# Fitting a nanobody to a Fusarium PA14 domain-containing protein

How does a binder grip a surface where oily and polar groups lie side by side? This site on a PA14 domain-containing protein from Fusarium mixes aromatic rings with threonines and amides along its strands, with aspartates in the loops. A binder must cover the rings while replacing the hydrogen bonds that polar groups make with water.

Target sequence: MSSAQGFITSTQPGRFTATFNIDDGVYVFSGNVNPPTQPFQSNFATLEYNSVESLGGFQQFNGIIGSGNEVSFTFSDGTAIKGPLDIPVNPASQVSGTGSWSLS

Starting nanobody: QVQLVETGGGLVQAGGSLRLSCATSGFTFKILQGGWYRQAPGKERELVASILSDGGTIYADSVKGRFTISRDNAKNTISLEMNSLKPDDTAVYYCNIWIKGRGLTQNWGQGTQVTVSS

Modelled complex:
């Protein structure tokens, strides 16, 4: 299990992106969450992943936003995106969703 | 190496205004996401305002309507315009910016003091 540092952005309801640096590559996950949530961000996010090859294509995930002042998304392949929330989200929300990786 | 240069802090009377600026070095770097954090004595560092990678902005409730964050990509600068300042706004203000060059790095400024007298 490897890790990378990055950030999570959500200002459009039901959508987020998560951006991480691995070597000279910038990996972006673009996802949709249900139910939609208030805007949130994590400027100090961590990606946990098995290999860079797993950071591709379509993915499904479950998540929790707001619990412990954190956001956490867990992917079906064991990949995880986590980070502290820079602005609290109350009440905490359980979400699920889908999205895809891209290499910038 | 990317260097951040913060300017615009100082002493101001309540009700006054200041404009903070945070600039990156070089023309080959691109700001992706960034913002301003502040820390008052005895308190934890808190987000003030962010410009996010999707183009949106986020503000702490305590500054909404009074502060405006903006970005100038031609100058590689993020600015915070602070109006209607209150003594509770007194803090050291730090910029934090995710910057794309060859890869992606997160960078902090050294901090600039903002003091609002009553």
């Amino acid at each position: 299990m490897s890790s990378a540092q990055g950030f999570i952005t959500s200002t459009q309801p039901g959508r987020f992106t998560a951006t991480f640096n691995i070597d000279d590559g910038v990996y972006v996950f673009s996802g949709n969450v249900n139910p939609p949530t208030q805007p949130f961000q994590s400027n100090f996010a961590t990606l946990e992943y098995n290999s860079v090859e797993s950071l591709g294509g379509f993915q499904q995930f479950n998540g929790i936003i707001g619990s412990g002042n954190e956001v956490s998304f867990t992917f079906s392949d064991g990949t995880a995106i986590k980070g502290p929330l820079d602005i609290p989200v109350n009440p905490a929300s359980q979400v699920s969703g889908t999205g895809s990786w891209s290499l910038s | 190496q990317v260097q951040l240069v913060e300017t615009g802090g100082g002493l101001v009377q309540a009700g006054g205004s200041l404009r903070l600026s945070c600039a990156t070095s070089g023309f080959t770097f691109k700001i992706l996401q960034g913002g301003w954090y502040r820390q008052a004595p005895g308190k934890e560092r808190e987000l003030v305002a962010s410009i996010l990678s999707d183009g949106g902005t986020i503000y702490a409730d305590s500054v909404k309507g009074r502060f405006t964050i903006s970005r100038d990509n031609a100058k590689n600068t993020i600015s915070l315009e602070m109006n209607s300042l209150k003594p509770d706004d007194t803090a050291v203000y730090y910029c934090n910016i995710w910057i794309k060059g060859r890869g992606l790095t997160q960078n902090w400024g050294q901090g600039t003091q903002v003091t609002v007298s009553s």

All structures and binding outcomes here are computed predictions, not measurements. Numbering runs sequentially along each chain, and residues belong to the binder unless marked as the target's. CDR1, CDR2 and CDR3 are the nanobody's variable loops.

## S to D at position 50, N to D at position 96

Judge this variant against the starting design: does binding drop?

Prediction: Yes, it drops sharply. In CDR2, D50 trades a hydrogen bond to target Q41 for one to target N43 and sits near target D86, where like charges probably repel. In CDR3, D96 and the unchanged W98 each lose a bond to target N43.

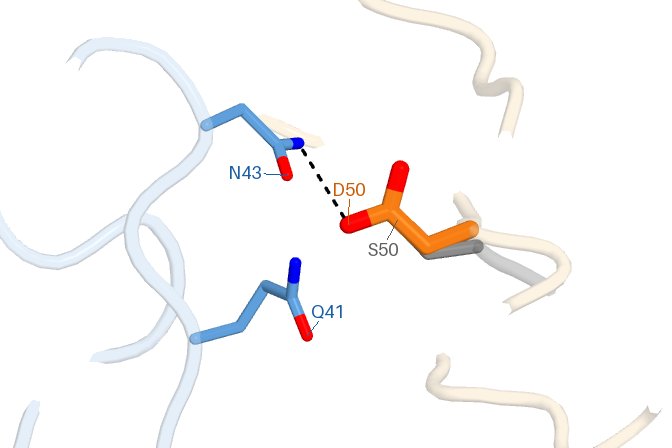
S to D at position 50, with the old side chain gray, the new one orange, and target Q41 and N43 blue. Dashes in these pictures mark polar contacts in a single prediction; a bond that most other predictions lack is treated as absent in the text.

## I to L at position 58, G to R at position 103

What would you expect these swaps to do to binding, if anything?

Prediction: Probably strengthen it. In CDR2, L58 still rests against target F40 and Q41 but exchanges target I87 for P39. In CDR3, R103 adds a hydrogen bond to the backbone of target D23. Either could help, and both carry forward into the current lead.

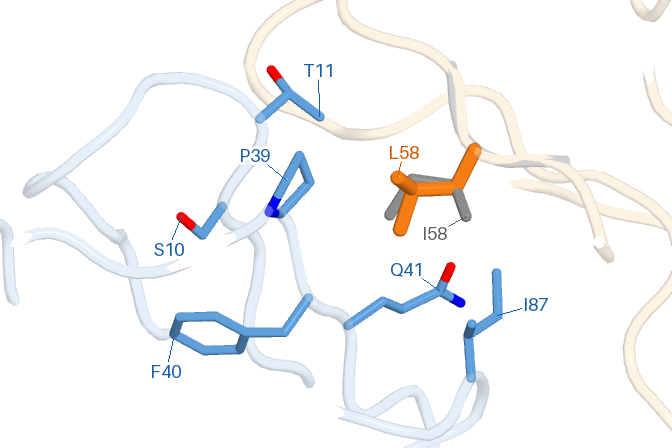
I to L at position 58, with target P39, F40, Q41 and I87.

## L to P at position 52, N to F at 96, W to V at 98, R to H at 102

How does this variant bind compared with the current lead?

Prediction: Far more weakly. F96 and V98 lack the side-chain groups that bonded to target N43, and H102 loses arginine's salt bridge to target D24. In CDR2, P52 no longer reaches target Q41. Stripping CDR3 of polar partners plausibly contributes.

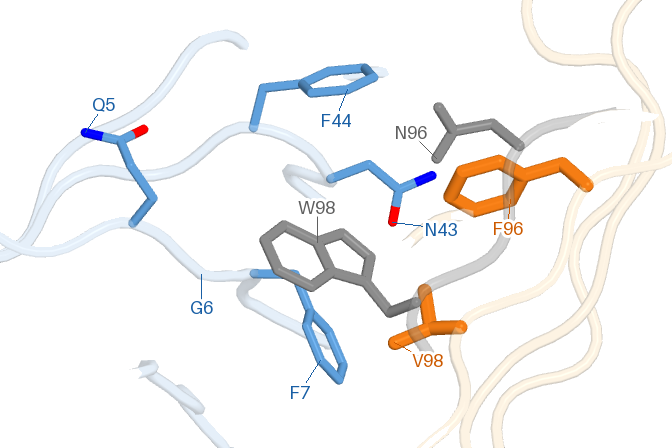
W to V at position 98 and N to F at 96, with target F7 and N43.

## D to E at position 54, Y to F at 59, R to K at 102, L to E at 104

Do these swaps compromise binding?

Prediction: Yes, severely. The pose shifts, E54 loses the hydrogen bonds to target T11, and K102 loses the salt bridge. E104 leaves target F7, N21 and V26, a partly oily patch that probably disfavors a charge. Position 59 in CDR2 remains peripheral.

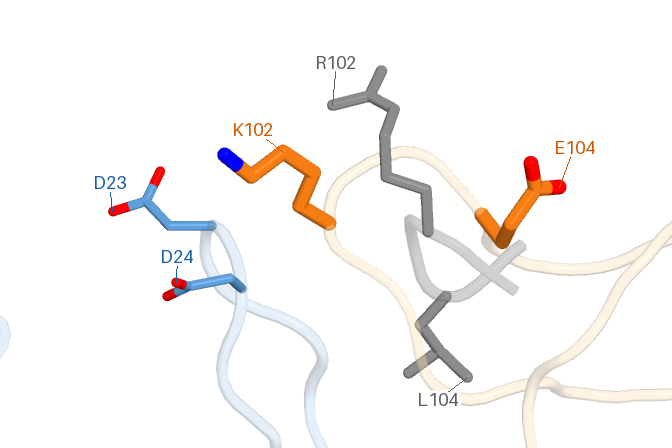
L to E at position 104 and R to K at 102, with target D23 and D24 and the old binder laid onto the new pose.

## Q to L at position 33, L to F at position 52

Would this pair disrupt binding?

Prediction: No, it enhances binding. In CDR1, L33 gives up hydrogen bonds to target T9 and N43 and lies against target F7, T9 and Q41. F52 keeps target T9 and trades target T11 and Q41 for F7. Fuller burial of that ring may explain the gain. Both swaps join the current lead.

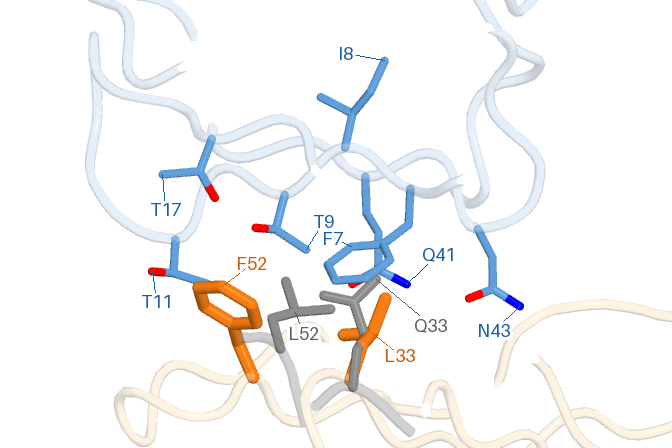
Q to L at position 33 and L to F at 52, with target F7, T9 and Q41.

## D to R at position 54, G to D at position 56

What is the expected outcome of these CDR2 swaps?

Prediction: Probably diminished binding. R54 loses the hydrogen bond to target T11 while D56 gains one, and F52 slips off target F7. Relocating the bond apparently fails to compensate.

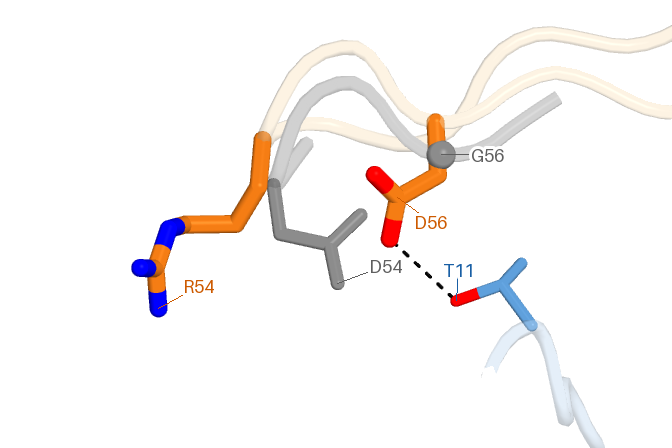
G to D at position 56 and D to R at 54, with target T11.

## D to N at position 54, Y to F at 59, W to L at 98, Q to L at 106

Judge this variant: does binding drop?

Prediction: Yes, steeply. No reliable pose emerges, so the new contacts are unknown. W98 and Q106 in the current lead both bond to the backbone of target N43, which leucine side chains cannot do. That is a plausible cause, though not an isolated one.

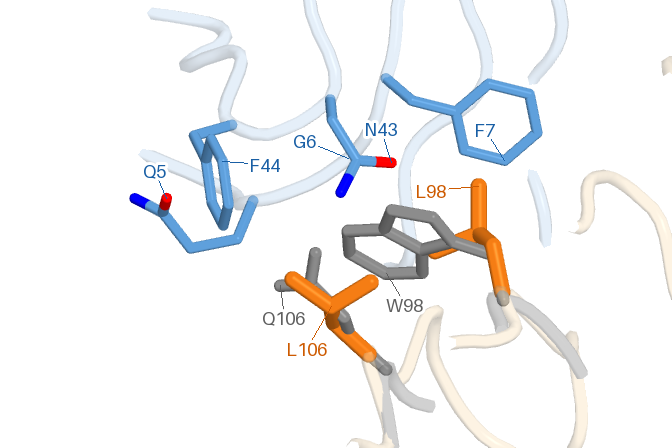
W to L at position 98 and Q to L at 106, laid onto the earlier pose beside target F7, N43 and F44.

## T to G at position 28, F to Y at 29, G to A at 34, R to G at 103

What, if anything, would you expect these swaps to do to binding?

Prediction: Probably strengthen it. The contacts do not explain why: the three CDR1 positions have no lasting hold on the target, and position 103 only grazes it before and after. All four swaps enter the current lead, returning position 103 to glycine.

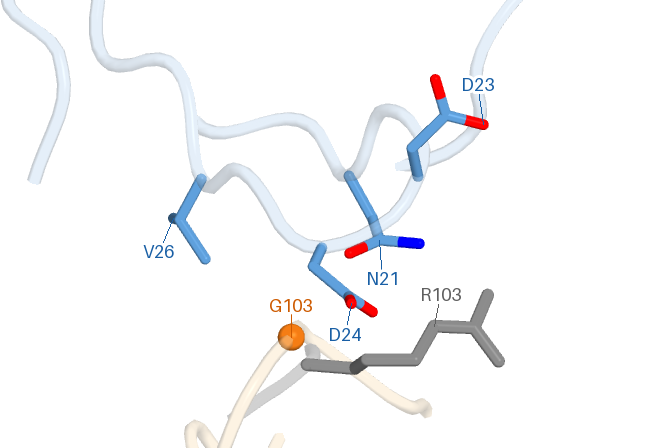
R to G at position 103, with target N21, D23, D24 and V26.

## N to Y at position 96, G to H at position 103

How does this variant compare with the current lead?

Prediction: It binds much more weakly. Y96 bonds to target Q41 and merely leans on target N43, while H103 bonds to the backbone of target D23. D54 loses its bond to target T11. The new bonds may be poor substitutes, or tyrosine may be too bulky here.

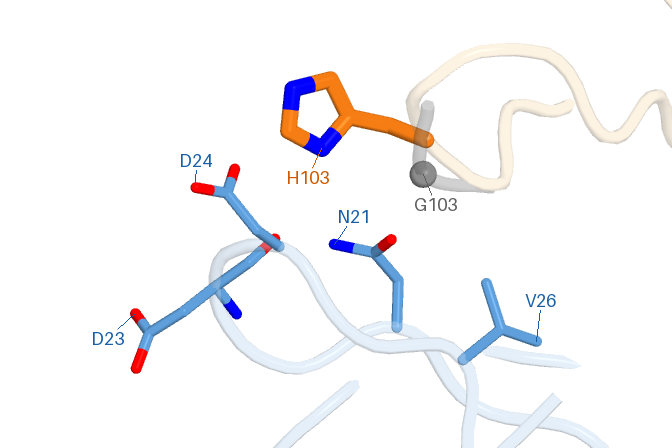
G to H at position 103, with target D23 and D24.

## G to S at position 28, F to L at 52, W to P at 98, K to Y at 100

Does this combination compromise binding?

Prediction: Yes, badly. P98 loses tryptophan's bonds to target N43, and both P98 and L52 let go of target F7. In a shifted pose, Y100 reaches that ring, apparently without making up the loss. S28 stays outside the interface.

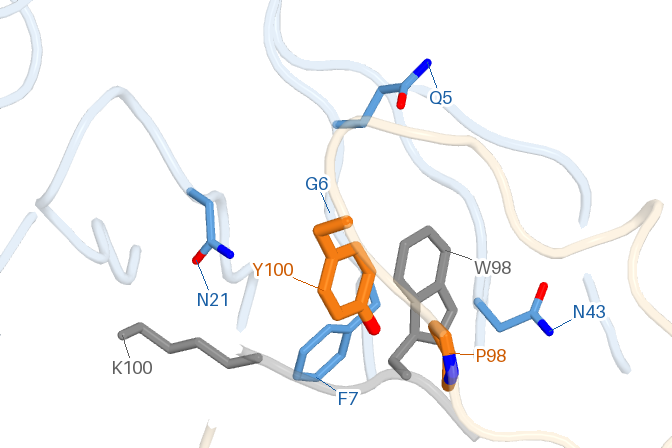
K to Y at position 100 and W to P at 98, with target F7, N21 and N43 and the old binder laid onto the new pose.

## S to L at position 50, F to Y at position 52

Would these swaps disrupt binding?

Prediction: Yes, binding weakens. L50 touches target Q41 but cannot bond to it as serine does. Y52 supplies such a bond but leaves target F7, suggesting that its ring is more useful beside the target's ring.

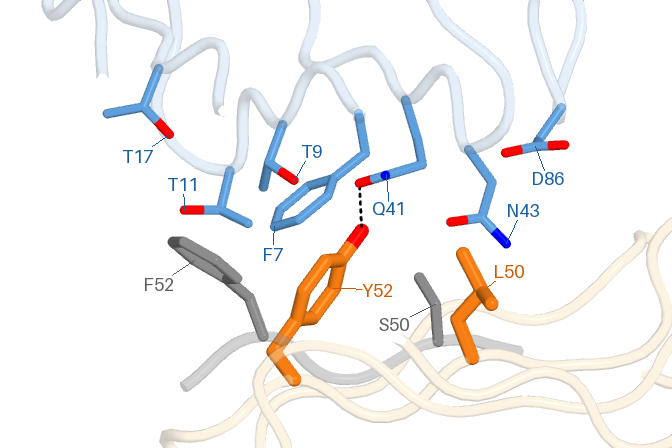
F to Y at position 52 and S to L at 50, with target F7, T9 and Q41.

## S to Q at position 50, L to K at position 58

What binding outcome is expected here?

Prediction: Probably greatly diminished binding. Q50 loses the hydrogen bond to target Q41. K58 leaves that residue and bonds to the backbone of target S10 and F40, while F52 comes off target F7. The longer side chains may unsettle the fit of CDR2.

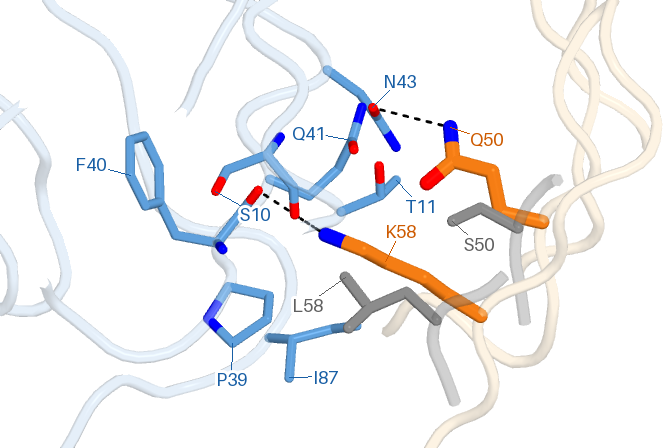
L to K at position 58 and S to Q at 50, with target S10, F40 and Q41.

## F to I at position 52, G to Y at 56, L to F at 58, L to P at 104

Judge this combination: does binding drop?

Prediction: Yes, by a wide margin. P104 lacks a backbone NH and loses leucine's backbone bond to target N21, meeting target F44 in an altered pose. I52 only brushes target F7 and T9. F58 keeps its partners and Y56 bonds to the backbone of target S10, evidently too little compensation.

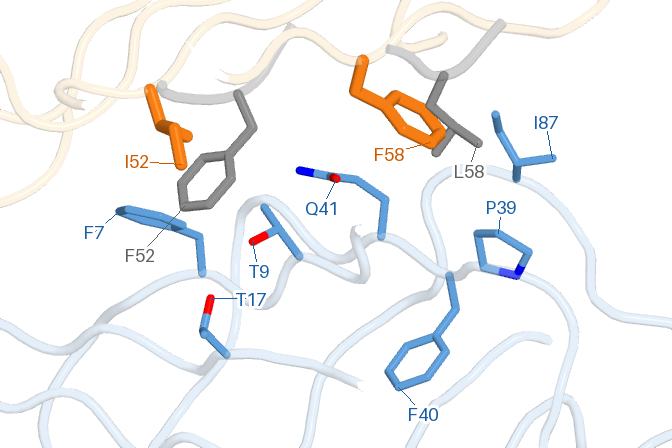
L to F at position 58 and F to I at 52, with target F7, Q41 and I87.

## Y to F at position 59, L to N at position 104

What would you expect this pair to do to binding strength?

Prediction: Probably weaken it greatly. The variant cannot be placed with confidence. In the current lead, Y59 hardly meets the target, whereas L104 nestles among target F7, T19, F20 and N21. Replacing that oily side chain with an amide is the likelier cause.

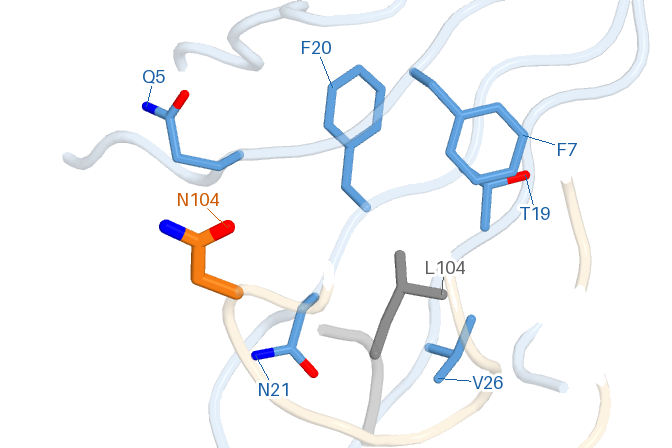
L to N at position 104, laid onto the earlier pose beside target F7, T19, F20 and N21.

## F to I at position 52, R to Y at position 102

How does this variant bind relative to the current lead?

Prediction: More weakly. I52 keeps target T9 but loses target F7, and neutral Y102 scarcely reaches target D24, which arginine lies against. Lost ring contact and lost charge attraction could both matter.

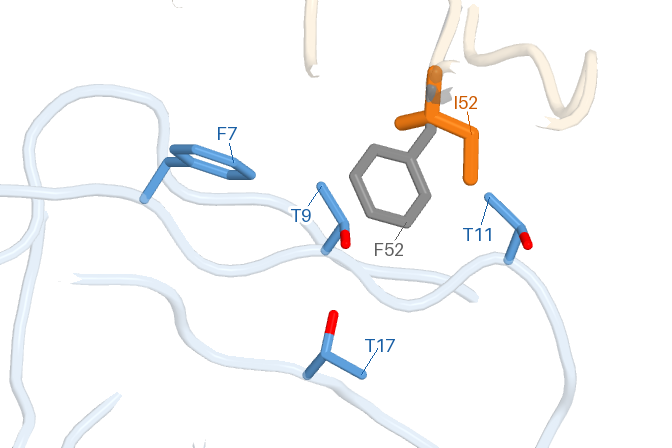
F to I at position 52, with target F7 and T9.

## F to L at position 52, L to F at 58, K to N at 100, L to G at 104

Do these swaps compromise binding?

Prediction: Yes, heavily. G104 has no side chain to fill leucine's place, N100 loses lysine's hold on target V26 and S104, and L52 leaves target F7. F58 adds target P39 and F40, but the losses seem to dominate.

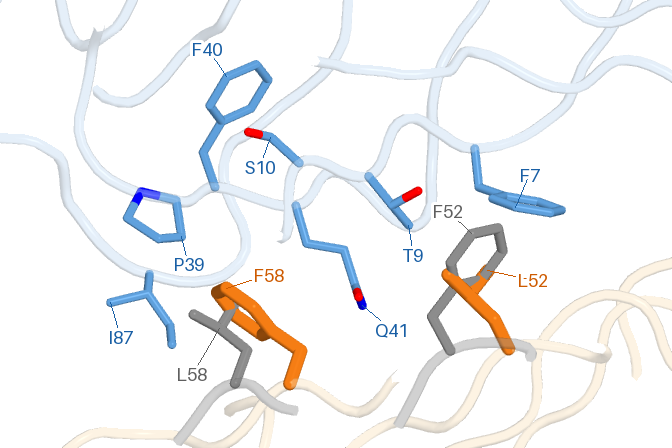
L to F at position 58 and F to L at 52, with target F7, P39 and F40.

## Y to F at position 29, L to Q at 33, F to L at 52, T to S at 105

Would this set disrupt binding?

Prediction: Yes, severely. Q33 regains a bond to target N43 but leaves target Q41, and L52 trades target F7 for T11. Positions 29 and 105 make no stable contact, so undoing the L33 and F52 pair is the likeliest explanation.

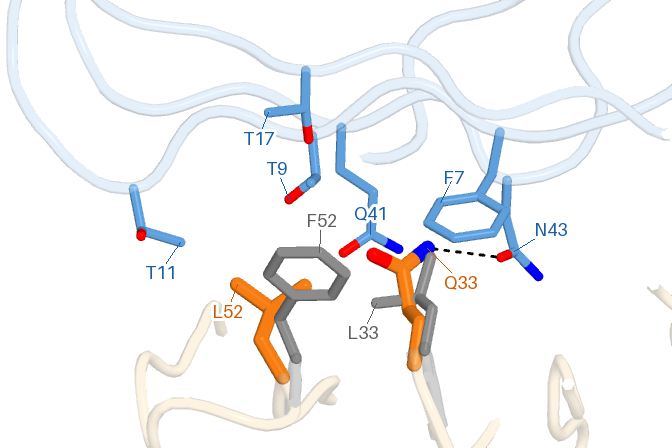
L to Q at position 33 and F to L at 52, with target F7, Q41 and N43.

## L to Q at position 33, F to L at 52, W to P at 98, I to T at 99

What is the expected outcome of these swaps?

Prediction: Probably much diminished binding. There is no trustworthy pose to inspect. Three of the replaced residues surround target F7 in the current lead, so that cluster is probably dismantled. I99 has no steady contact to lose.

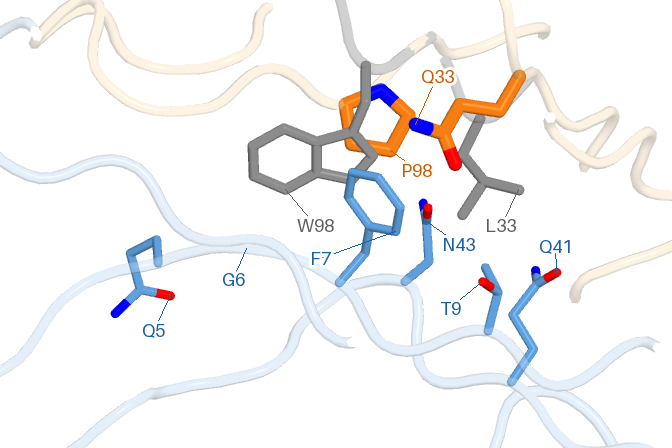
L to Q at position 33 and W to P at 98, laid onto the earlier pose beside target F7 and N43.

## Which design comes out best?

The current lead, from the eighth trial, is predicted to bind far better than the start, with a confidently modelled interface. Its new residues are G28, Y29, L33, A34, F52 and L58.

Final sequence: QVQLVETGGGLVQAGGSLRLSCATSGFGYKILLAGWYRQAPGKERELVASIFSDGGTLYADSVKGRFTISRDNAKNTISLEMNSLKPDDTAVYYCNIWIKGRGLTQNWGQGTQVTVSS

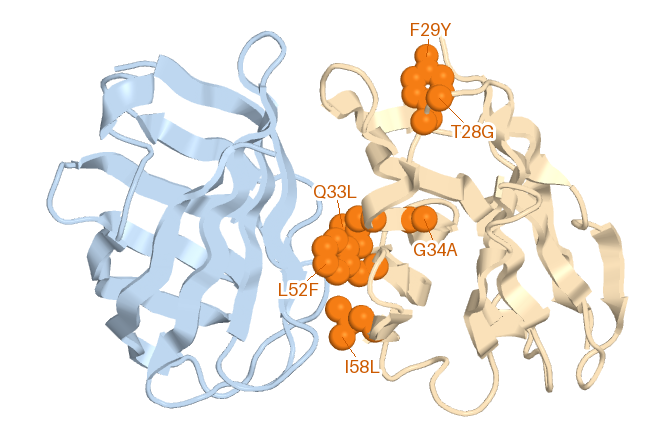
The final complex, with the target pale blue, the binder pale orange, and side chains that differ from the start as orange spheres.

## What does this target want from a binder?

The predictions favor a nonpolar enclosure for target F7, built from L32, L33, F52, W98 and L104. Phenylalanine appears to suit position 52, tryptophan at 98 offers both a broad ring and a hydrogen-bond donor, and leucine at 104 combines oily contact with a backbone bond to target N21. L47 and L58 extend the cover to target I87, and W108 to target F44.

Around this core, they favor well-placed polar partners: compact S50 for target Q41, D54 for target T11, and Y37, N96 and Q106 for target N43, with positive R102 near target D24.

They disfavor an acid near target D86, larger side chains at 50 or 96, smaller ones at 98, and polar residues, glycine or proline at 104. Because the swaps come in groups, each preference is an inference. Across those groups, extra hydrogen bonds at the rim do not rescue predicted binding when central contacts are lost.